The starting design is a 68-residue minibinder that rests its first two helices against a mostly helical patch of its target, a DUF3969 family protein from Thiothrix (the sequence may be a single domain of it). All structures and outcomes here come from computation, not experiment.

Target sequence: MTHDKATMEYLVTIFTLGLATALQNKVMDIDTAERFLFTPRTMSVLEKHSVNPAVLGLIHSGTELEDIESLLPEELDGHYADIAQQALELLRQAPPLVHKNHGRTDWCDKLFE

Starting design: SRDRRTLQRAVALFQRQGDPAMFMRIVRAQFPESPDGPEIERHAEAVLRIPDHAEQVRRLAAFARSLN

Structure prediction before any mutation:
């Protein structure tokens, strides 16, 4: 199965927006967001697949949140908002997805393995 | 101690971000009651005048290791 890079970038960006929004609204803690996405391992995987540097930048910003919480917690909400806004801008700029090598919801099979 | 660990974490974040203004906001926020606070702030300001980021990080890390 071949994953279209643009589709993966789009999905990762949506996931980032969801996590940042959950953090803003205090329904998720940073540890949980790290368990889902914001880790150095995620960055390594995305780098290996030559993901758009702007998408990598979102994940990188997410990996810094724990340090900001510890060292400068009064700025956390601003960082959540910045991540969410950057994700929204990337989604606004994203070209229409082309599904030449993917069926709709192909990723769903991976959710439960 | 606490000051050493906190400054080491701040230096690690600074190494990744390269944002000297944020680094100084952290220093001022984290050490206001510390006996070492004035020395930490003075050294950080001096090191940040150096134009090379890698050298800034090296010196800040060495300074952090020198704390009790």
């Amino acid at each position: 199965m071949t994953h279209d890079k643009a589709t993966m970038e789009y999905l990762v960006t949506i996931f980032t927006l969801g996590l940042a929004t959950a953090l803003q609204n205090k329904v998720m803690d940073i540890d949980t967001a790290e368990r889902f996405l914001f880790t150095p391992r995620t960055m390594s995987v995305l780098e290996k697949h030559s993901v758009n540097p702007a998408v990598l930048g979102l994940i990188h910003s997410g990996t810094e949140l724990e340090d900001i919480e510890s060292l400068l917690p009064e700025e956390l909400d601003g960082h959540y908002a910045d991540i969410a806004q950057q994700a929204l801008e990337l989604l606004r700029q994203a070209p229409p997805l082309v599904h030449k090598n993917h069926g709709r919801t192909d990723w769903c099979d991976k959710l439960f393995e | 101690s606490r000051d050493r660990r906190t400054l080491q974490r701040a230096v690690a974040l600074f190494q990744r971000q390269g944002d000297p203004a944020m680094f100084m906001r952290i220093v001022r926020a984290q050490f206001p009651e510390s006996p070492d606070g004035p020395e930490i702030e003075r050294h950080a300001e001096a090191v940040l005048r150096i134009p090379d980021h890698a050298e800034q990080v090296r010196r800040l890390a060495a300074f952090a290791r020198s704390l009790n």

On the binder's first helix, Arg9 and Arg16 form salt bridges with the target's Asp67, and Arg9 also hydrogen-bonds to its Ser70. Leu13 lies against the target's Glu64 and Asp67, and Gln17 hydrogen-bonds to that glutamate. On the second helix, Met22, Ile26 and Gln30 together cover the target's Ile68, Leu71, Leu72 and His79, while Arg25 pairs with its Glu75.

Each step edits the binder and is compared with the template, the best design so far.

Problem: Is changing methionine 22 to isoleucine predicted to improve on the template?

Solution: No, it is a large step backward. Met22, on the second helix, nestles against the target's Ile68, Leu72 and His79. With isoleucine, no reliable bound arrangement emerges, so there are no new contacts to compare. A side chain that branches near the backbone may lack methionine's flexible reach.

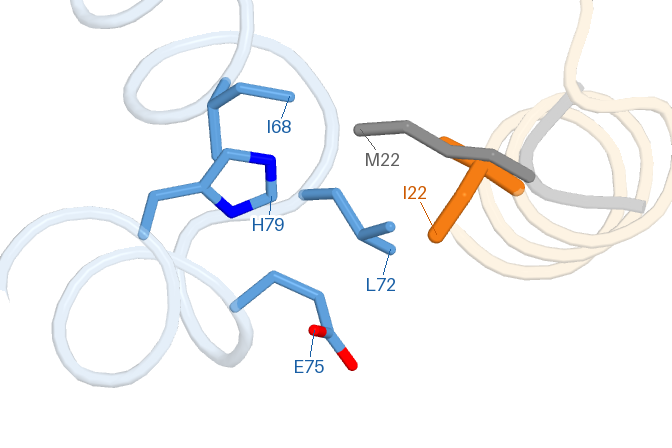
Methionine 22 to isoleucine, with the old side chain in gray, the new one in orange and the target's Ile68, Leu72, Glu75 and His79 in blue. Each close-up shows one of several predicted models, with close polar atoms joined by dashes; only those that persist from model to model count as bonds in the text.

Problem: Does threonine 6 to valine improve modelled binding?

Solution: Yes, and the variant becomes the template. Both side chains only graze the target's Leu71 from the first helix, so the contacts do not explain the gain. Swapping a hydroxyl for a methyl may suit the neighborhood of a leucine.

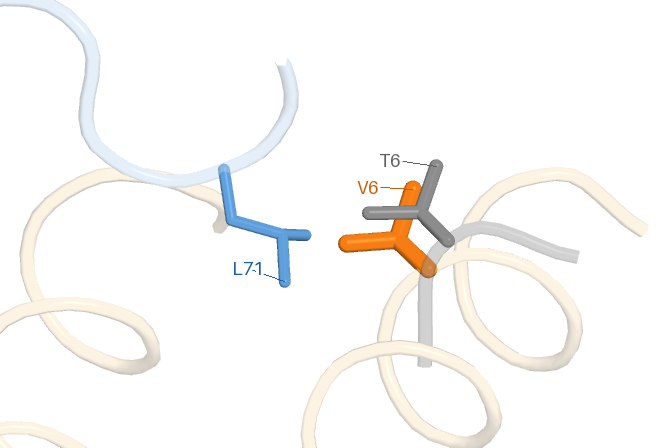
Threonine 6 to valine, beside the target's Leu71.

Problem: What is the expected effect of glutamate 45 to glutamine?

Solution: Essentially none, and the edit is not kept. Position 45 sits on the third helix and makes no lasting contact with the target, charged or neutral. The binder's Arg25 stops packing against the target's Leu72, at no evident cost.

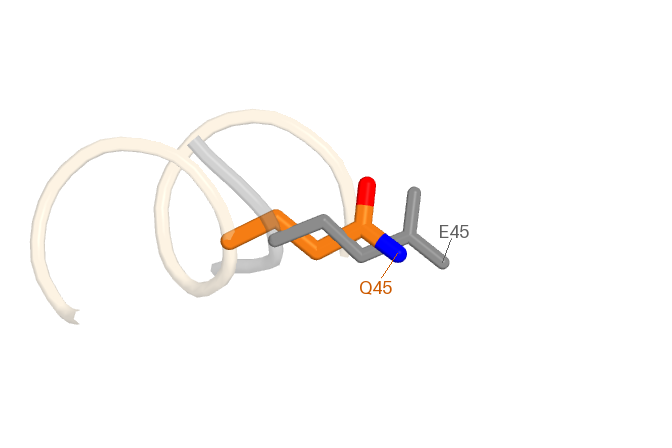
Glutamate 45 to glutamine, with no target residue near enough to draw.

Problem: Were the binder to carry glutamine 15 to glutamate and glutamine 17 to serine, how would it fare?

Solution: It is predicted to do far better, and both edits enter the template. Position 15 stays clear of the target. Gln17 packs against and hydrogen-bonds to the target's Glu64, whereas Ser17 just brushes His60 and Glu64. The backbone of the binder's Arg16 gains a hydrogen bond to His60. A smaller residue may let the first helix settle closer, though neither edit can be credited alone.

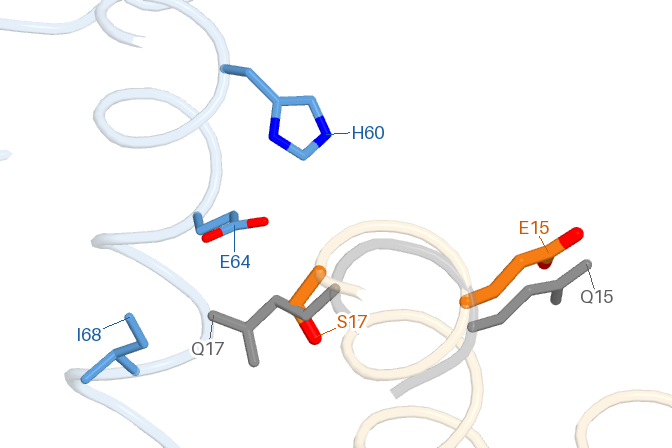
Glutamine 17 to serine and glutamine 15 to glutamate, with the target's His60, Glu64 and Ile68.

Problem: On this new template, is methionine 22 to isoleucine predicted to be an improvement?

Solution: No, it is again much worse. Met22 here sits firmly against the target's Ile68, while Ile22 makes only glancing contact with Ile68, Leu72 and His79. Both residues are hydrophobic, so shape seems to be what matters.

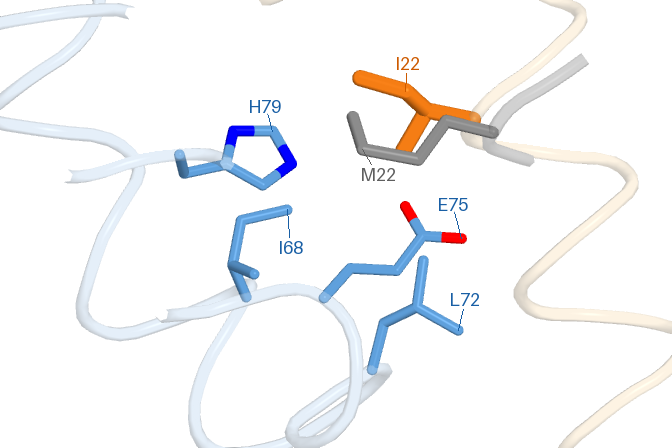
Methionine 22 to isoleucine, near the target's Ile68, Leu72 and His79.

Problem: Does glutamine 30 to phenylalanine improve predicted binding?

Solution: No, it is a large regression. From the second helix, Gln30 hydrogen-bonds to the backbone of the target's Leu71. Phenylalanine leans on that leucine but cannot make the bond, and the nonpolar contact is apparently a poor substitute.

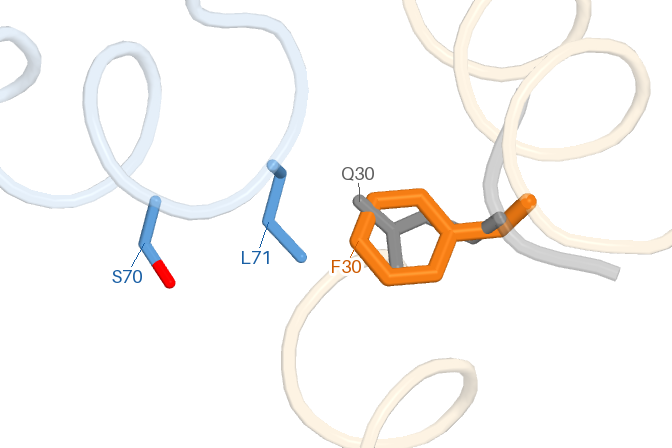
Glutamine 30 to phenylalanine, beside the target's Ser70 and Leu71.

Problem: What should leucine 13 to histidine do to binding?

Solution: It is expected to weaken it greatly. Leu13 spans the target's Glu64, Asp67 and Leu71, while His13 keeps only Asp67. The binder's Arg16 also loses its hydrogen bonds to the target's His60 and Thr63. A flat, polar ring probably fits poorly over the leucine and the carbon stems of the acidic residues.

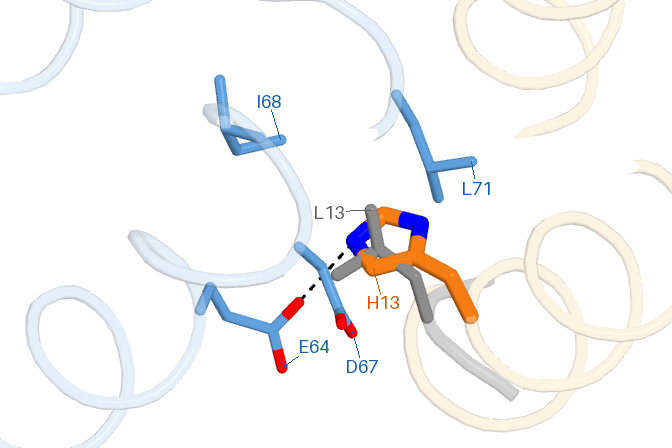
Leucine 13 to histidine, among the target's Glu64, Asp67, Ile68 and Leu71.

Problem: How would a binder with alanine 10 to glycine and serine 17 to glutamate compare with the template?

Solution: It is predicted to be worse. Position 10 skims the target's Leu71 either way, although glycine tends to destabilize helices. Glu17 presses against the target's Glu64, bringing like charges together, and the binder's Arg16 loses its bonds to His60 and Thr63. Bulk, repulsion and the glycine could each contribute.

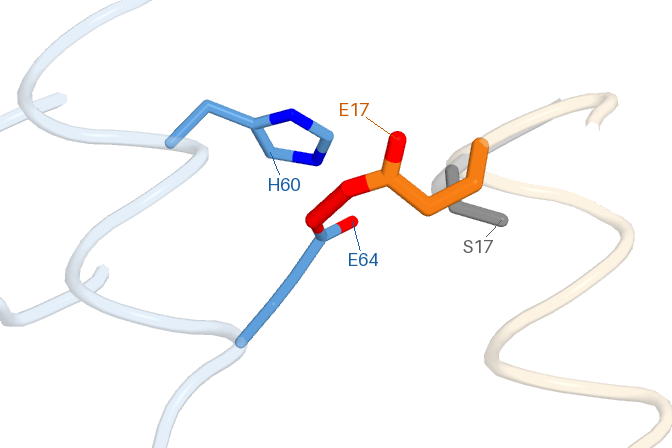
Serine 17 to glutamate, next to the target's His60 and Glu64.

Problem: Are leucine 13 to valine and arginine 16 to serine together predicted to beat the template?

Solution: No, they fall far behind it. Val13 holds the target's Asp67 but lets go of Glu64 and Leu71. Ser16 trades arginine's hydrogen bonds, to Thr63 and from its backbone to His60, for side-chain bonds to His60 and Glu64. The binder's Gln30 gains packing against Leu71. This step alone cannot show which edit is responsible.

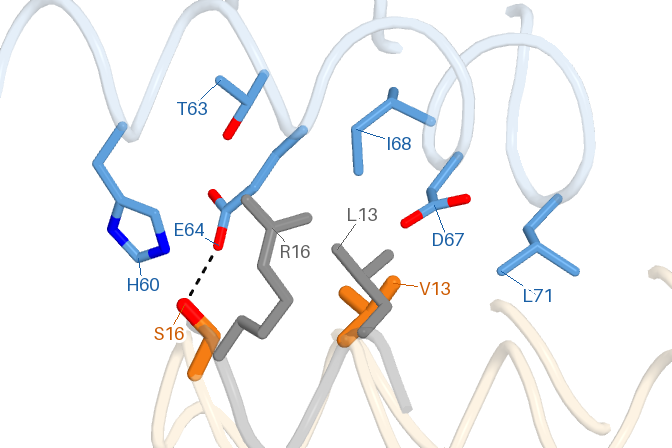
Arginine 16 to serine and leucine 13 to valine, with the target's His60, Thr63, Glu64, Asp67 and Leu71.

Problem: Does serine 17 to tyrosine improve computed binding?

Solution: No, it is a large regression. Where serine hardly reaches the target, Tyr17 hydrogen-bonds to Glu64 and lies against it and His79. But the binder's Arg16 switches from the target's His60 and Thr63 to Gly57 and Ser61, and Arg9 comes off Leu71, even as Leu13 picks up Ile68. The ring seems to win its contacts by displacing the helix.

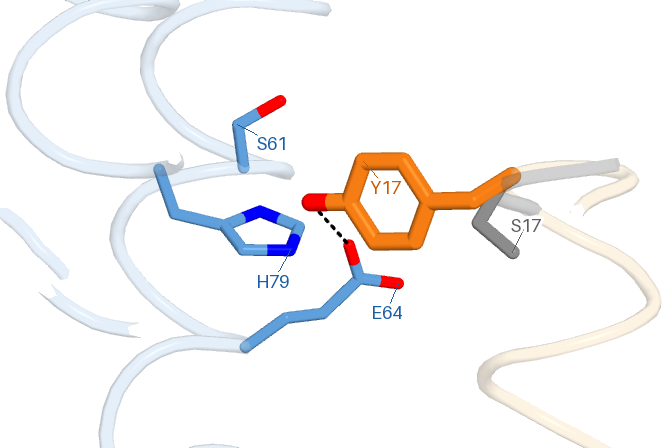
Serine 17 to tyrosine, with the old binder laid onto the new pose, near the target's Ser61, Glu64 and His79.

Problem: What effect is expected from serine 17 to lysine?

Solution: Binding is expected to weaken. Lys17 packs against the target's Glu64 and forms a salt bridge with it, yet the binder's Arg16 again loses its bonds to His60 and Thr63. Since acidic, aromatic and basic replacements all disturb those bonds, size probably matters more here than charge.

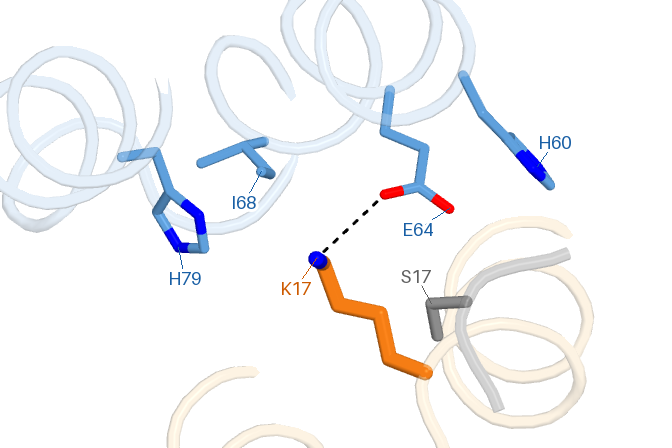
Serine 17 to lysine, near the target's His60, Glu64, Ile68 and His79.

Problem: Were the binder to carry serine 17 to tyrosine and isoleucine 26 to methionine, how would it do?

Solution: It is predicted to do far worse than the template. Met26 covers the target's Leu71 and Leu72 just as isoleucine does. Tyr17 again reaches Glu64 and His79, while the binder's Arg16 loses its backbone bond to His60 and Arg9 leaves Ser70 and Leu71. Tyrosine alone is already very costly, so little can be concluded about the methionine.

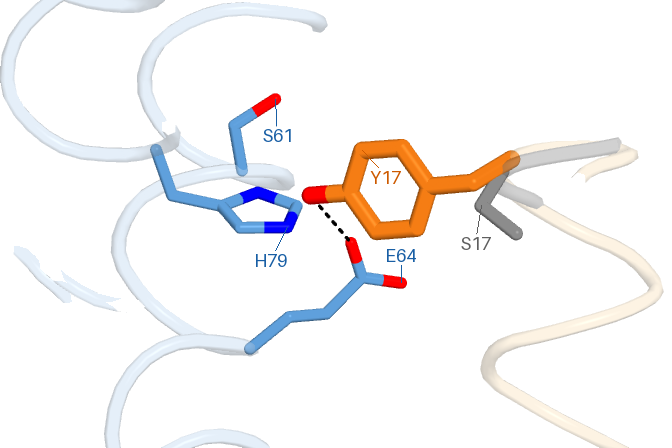
Serine 17 to tyrosine, with the old binder overlaid on the new pose, beside the target's Ser61, Glu64 and His79.

Problem: Is arginine 25 to glutamate predicted to be an improvement?

Solution: No, it is a large step backward. Arg25 lies along the target's Leu72 and forms a salt bridge with Glu75. Glu25 keeps the leucine contact but puts a negative charge beside Glu75, presumably turning attraction into repulsion.

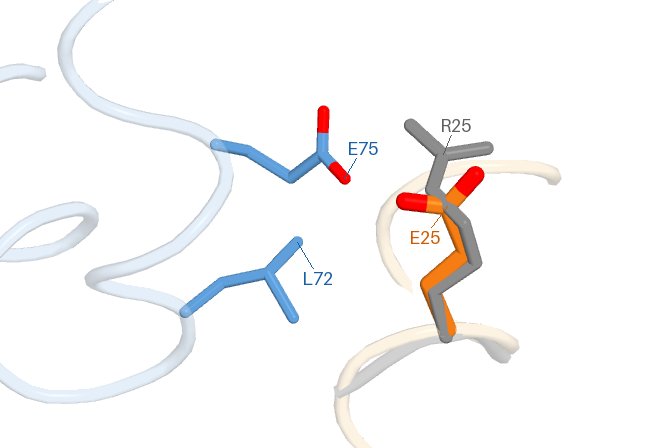
Arginine 25 to glutamate, facing the target's Leu72 and Glu75.

Problem: Does alanine 29 to lysine improve modelled binding?

Solution: No, it is neither better nor worse, and the template stands. Ala29, on the second helix, scarcely meets the target's Leu72 and Glu74. Lys29 rests on both and forms a salt bridge with Glu74. An exposed ion pair may only just repay the cost of shedding water and fixing a flexible side chain.

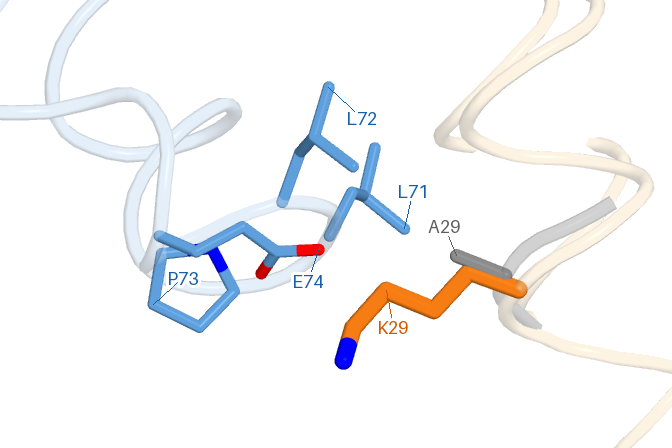
Alanine 29 to lysine, near the target's Leu71, Leu72, Pro73 and Glu74.

Problem: What is the expected effect of leucine 13 to valine by itself?

Solution: It is expected to diminish binding sharply. Val13 retains the target's Asp67 and Leu71 but not Glu64, and the binder's Arg16 loses its bonds to His60 and Thr63. New packing of Gln30 against Leu71 does not compensate. Valine is hydrophobic but seemingly too short to span the site.

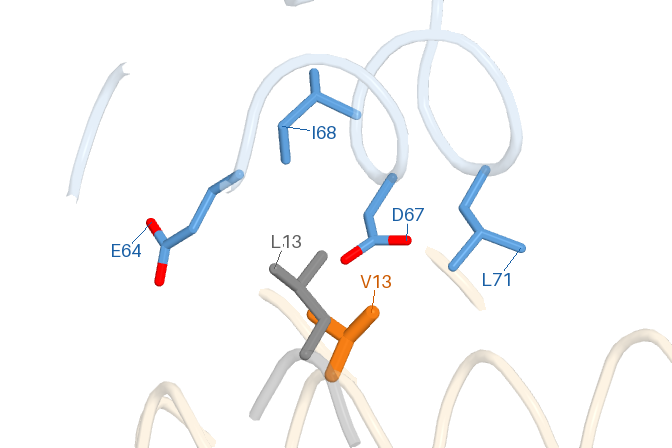
Leucine 13 to valine, among the target's Glu64, Asp67, Ile68 and Leu71.

Problem: How would a binder with methionine 22 to phenylalanine fare?

Solution: It is predicted to fall far below the template. Phe22 extends methionine's contact with the target's Ile68 to Leu72, Glu75 and His79. However, the binder's Arg25 comes off Leu72, and Arg16 loses its bonds to His60 and Thr63. Taken with the isoleucine results, this suggests a site that suits a slender, flexible chain.

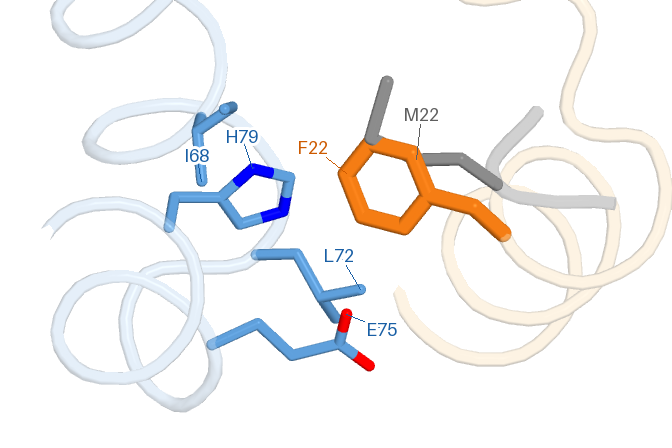
Methionine 22 to phenylalanine, against the target's Ile68, Leu72, Glu75 and His79.

Problem: Is arginine 16 to serine by itself predicted to improve on the template?

Solution: Yes, and it joins the template. Ser16 gives up the bond to the target's Thr63 but keeps the backbone bond to His60, adds side-chain hydrogen bonds to His60 and Glu64, and packs against Glu64. The binder's Leu13 now reaches Ile68 too. A short polar residue appears to let the helix sit snugly, and the earlier loss alongside Val13 points to the valine.

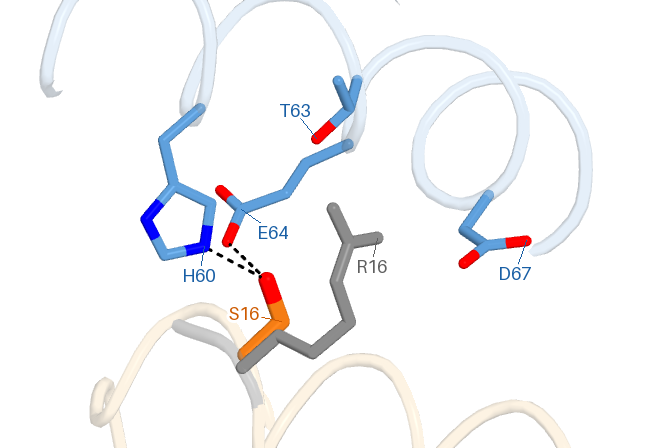
Arginine 16 to serine, near the target's His60, Thr63, Glu64 and Asp67.

Problem: Does isoleucine 26 to tryptophan improve predicted binding?

Solution: No, it is a large regression. Ile26 fits against the target's Leu71 and Leu72, whereas the tryptophan variant yields no trustworthy placement on the target. The double ring may simply be too big for the space.

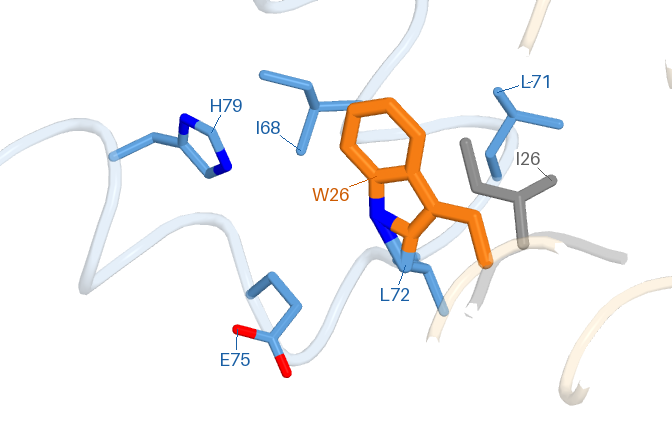
Isoleucine 26 to tryptophan, with the target's Ile68, Leu71, Leu72, Glu75 and His79.

Problem: What is expected of arginine 9 to lysine combined with leucine 13 to valine?

Solution: Binding is expected to weaken greatly. Lys9 keeps arginine's packing against the target's Asp67 and Leu71 and its hydrogen bond to Ser70, but loses the salt bridge with Asp67. Val13 only grazes Glu64, Asp67, Ile68 and Leu71, all of which leucine covers. The binder's Ser16 and Ser17 lose their backbone bonds to His60 and Glu64, though Met22 gains His79. Valine alone is costly on the previous template, so lysine's share is unclear.

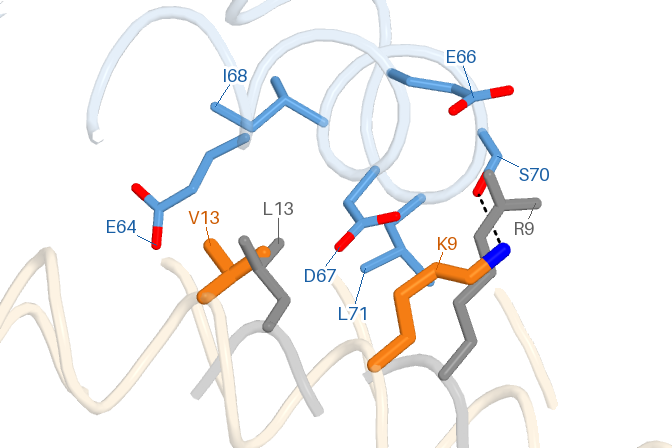
Arginine 9 to lysine and leucine 13 to valine, with the target's Glu64, Asp67, Ile68, Ser70 and Leu71.

The best design overall carries threonine 6 to valine, glutamine 15 to glutamate, arginine 16 to serine and glutamine 17 to serine. It is predicted to bind far better than the starting design, and its interface is modelled with confidence.

Final design: SRDRRVLQRAVALFESSGDPAMFMRIVRAQFPESPDGPEIERHAEAVLRIPDHAEQVRRLAAFARSLN

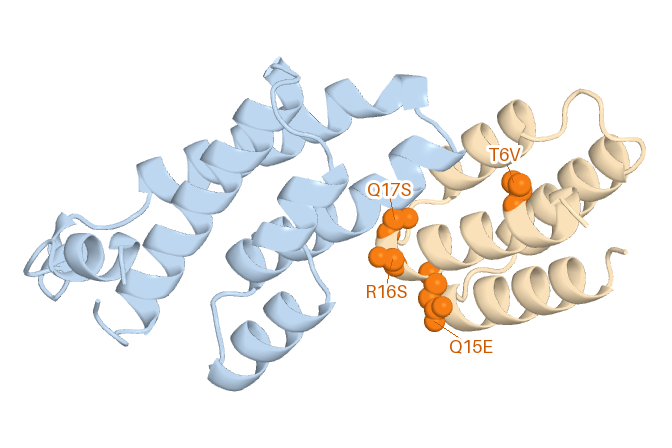
The final complex, with the target in pale blue, the binder in pale orange and the side chains that differ from the start as orange spheres.

On the binder's first helix, the predictions favor leucine at position 13, spanning the target's Glu64, Asp67, Ile68 and Leu71, and small polar serines at 16 and 17, where the backbone can hydrogen-bond to His60 and Glu64. Valine is preferred to threonine at 6. Arg9 holds the target's Asp67 and Ser70, though it is never edited alone.

On the second helix, they favor flexible methionine at 22 and a medium-sized hydrophobe such as isoleucine at 26, over the target's Ile68, Leu71 and Leu72. Position 25 suits a positive charge facing the target's Glu75, and position 30 a hydrogen-bonding side chain for the backbone of Leu71.

They disfavor valine or histidine at 13, long or bulky residues at 17, isoleucine or phenylalanine at 22, glutamate at 25, tryptophan at 26 and phenylalanine at 30. In these models, extra contacts and salt bridges are no guarantee of a gain, and the target favors side chains sized to let both helices lie close against it.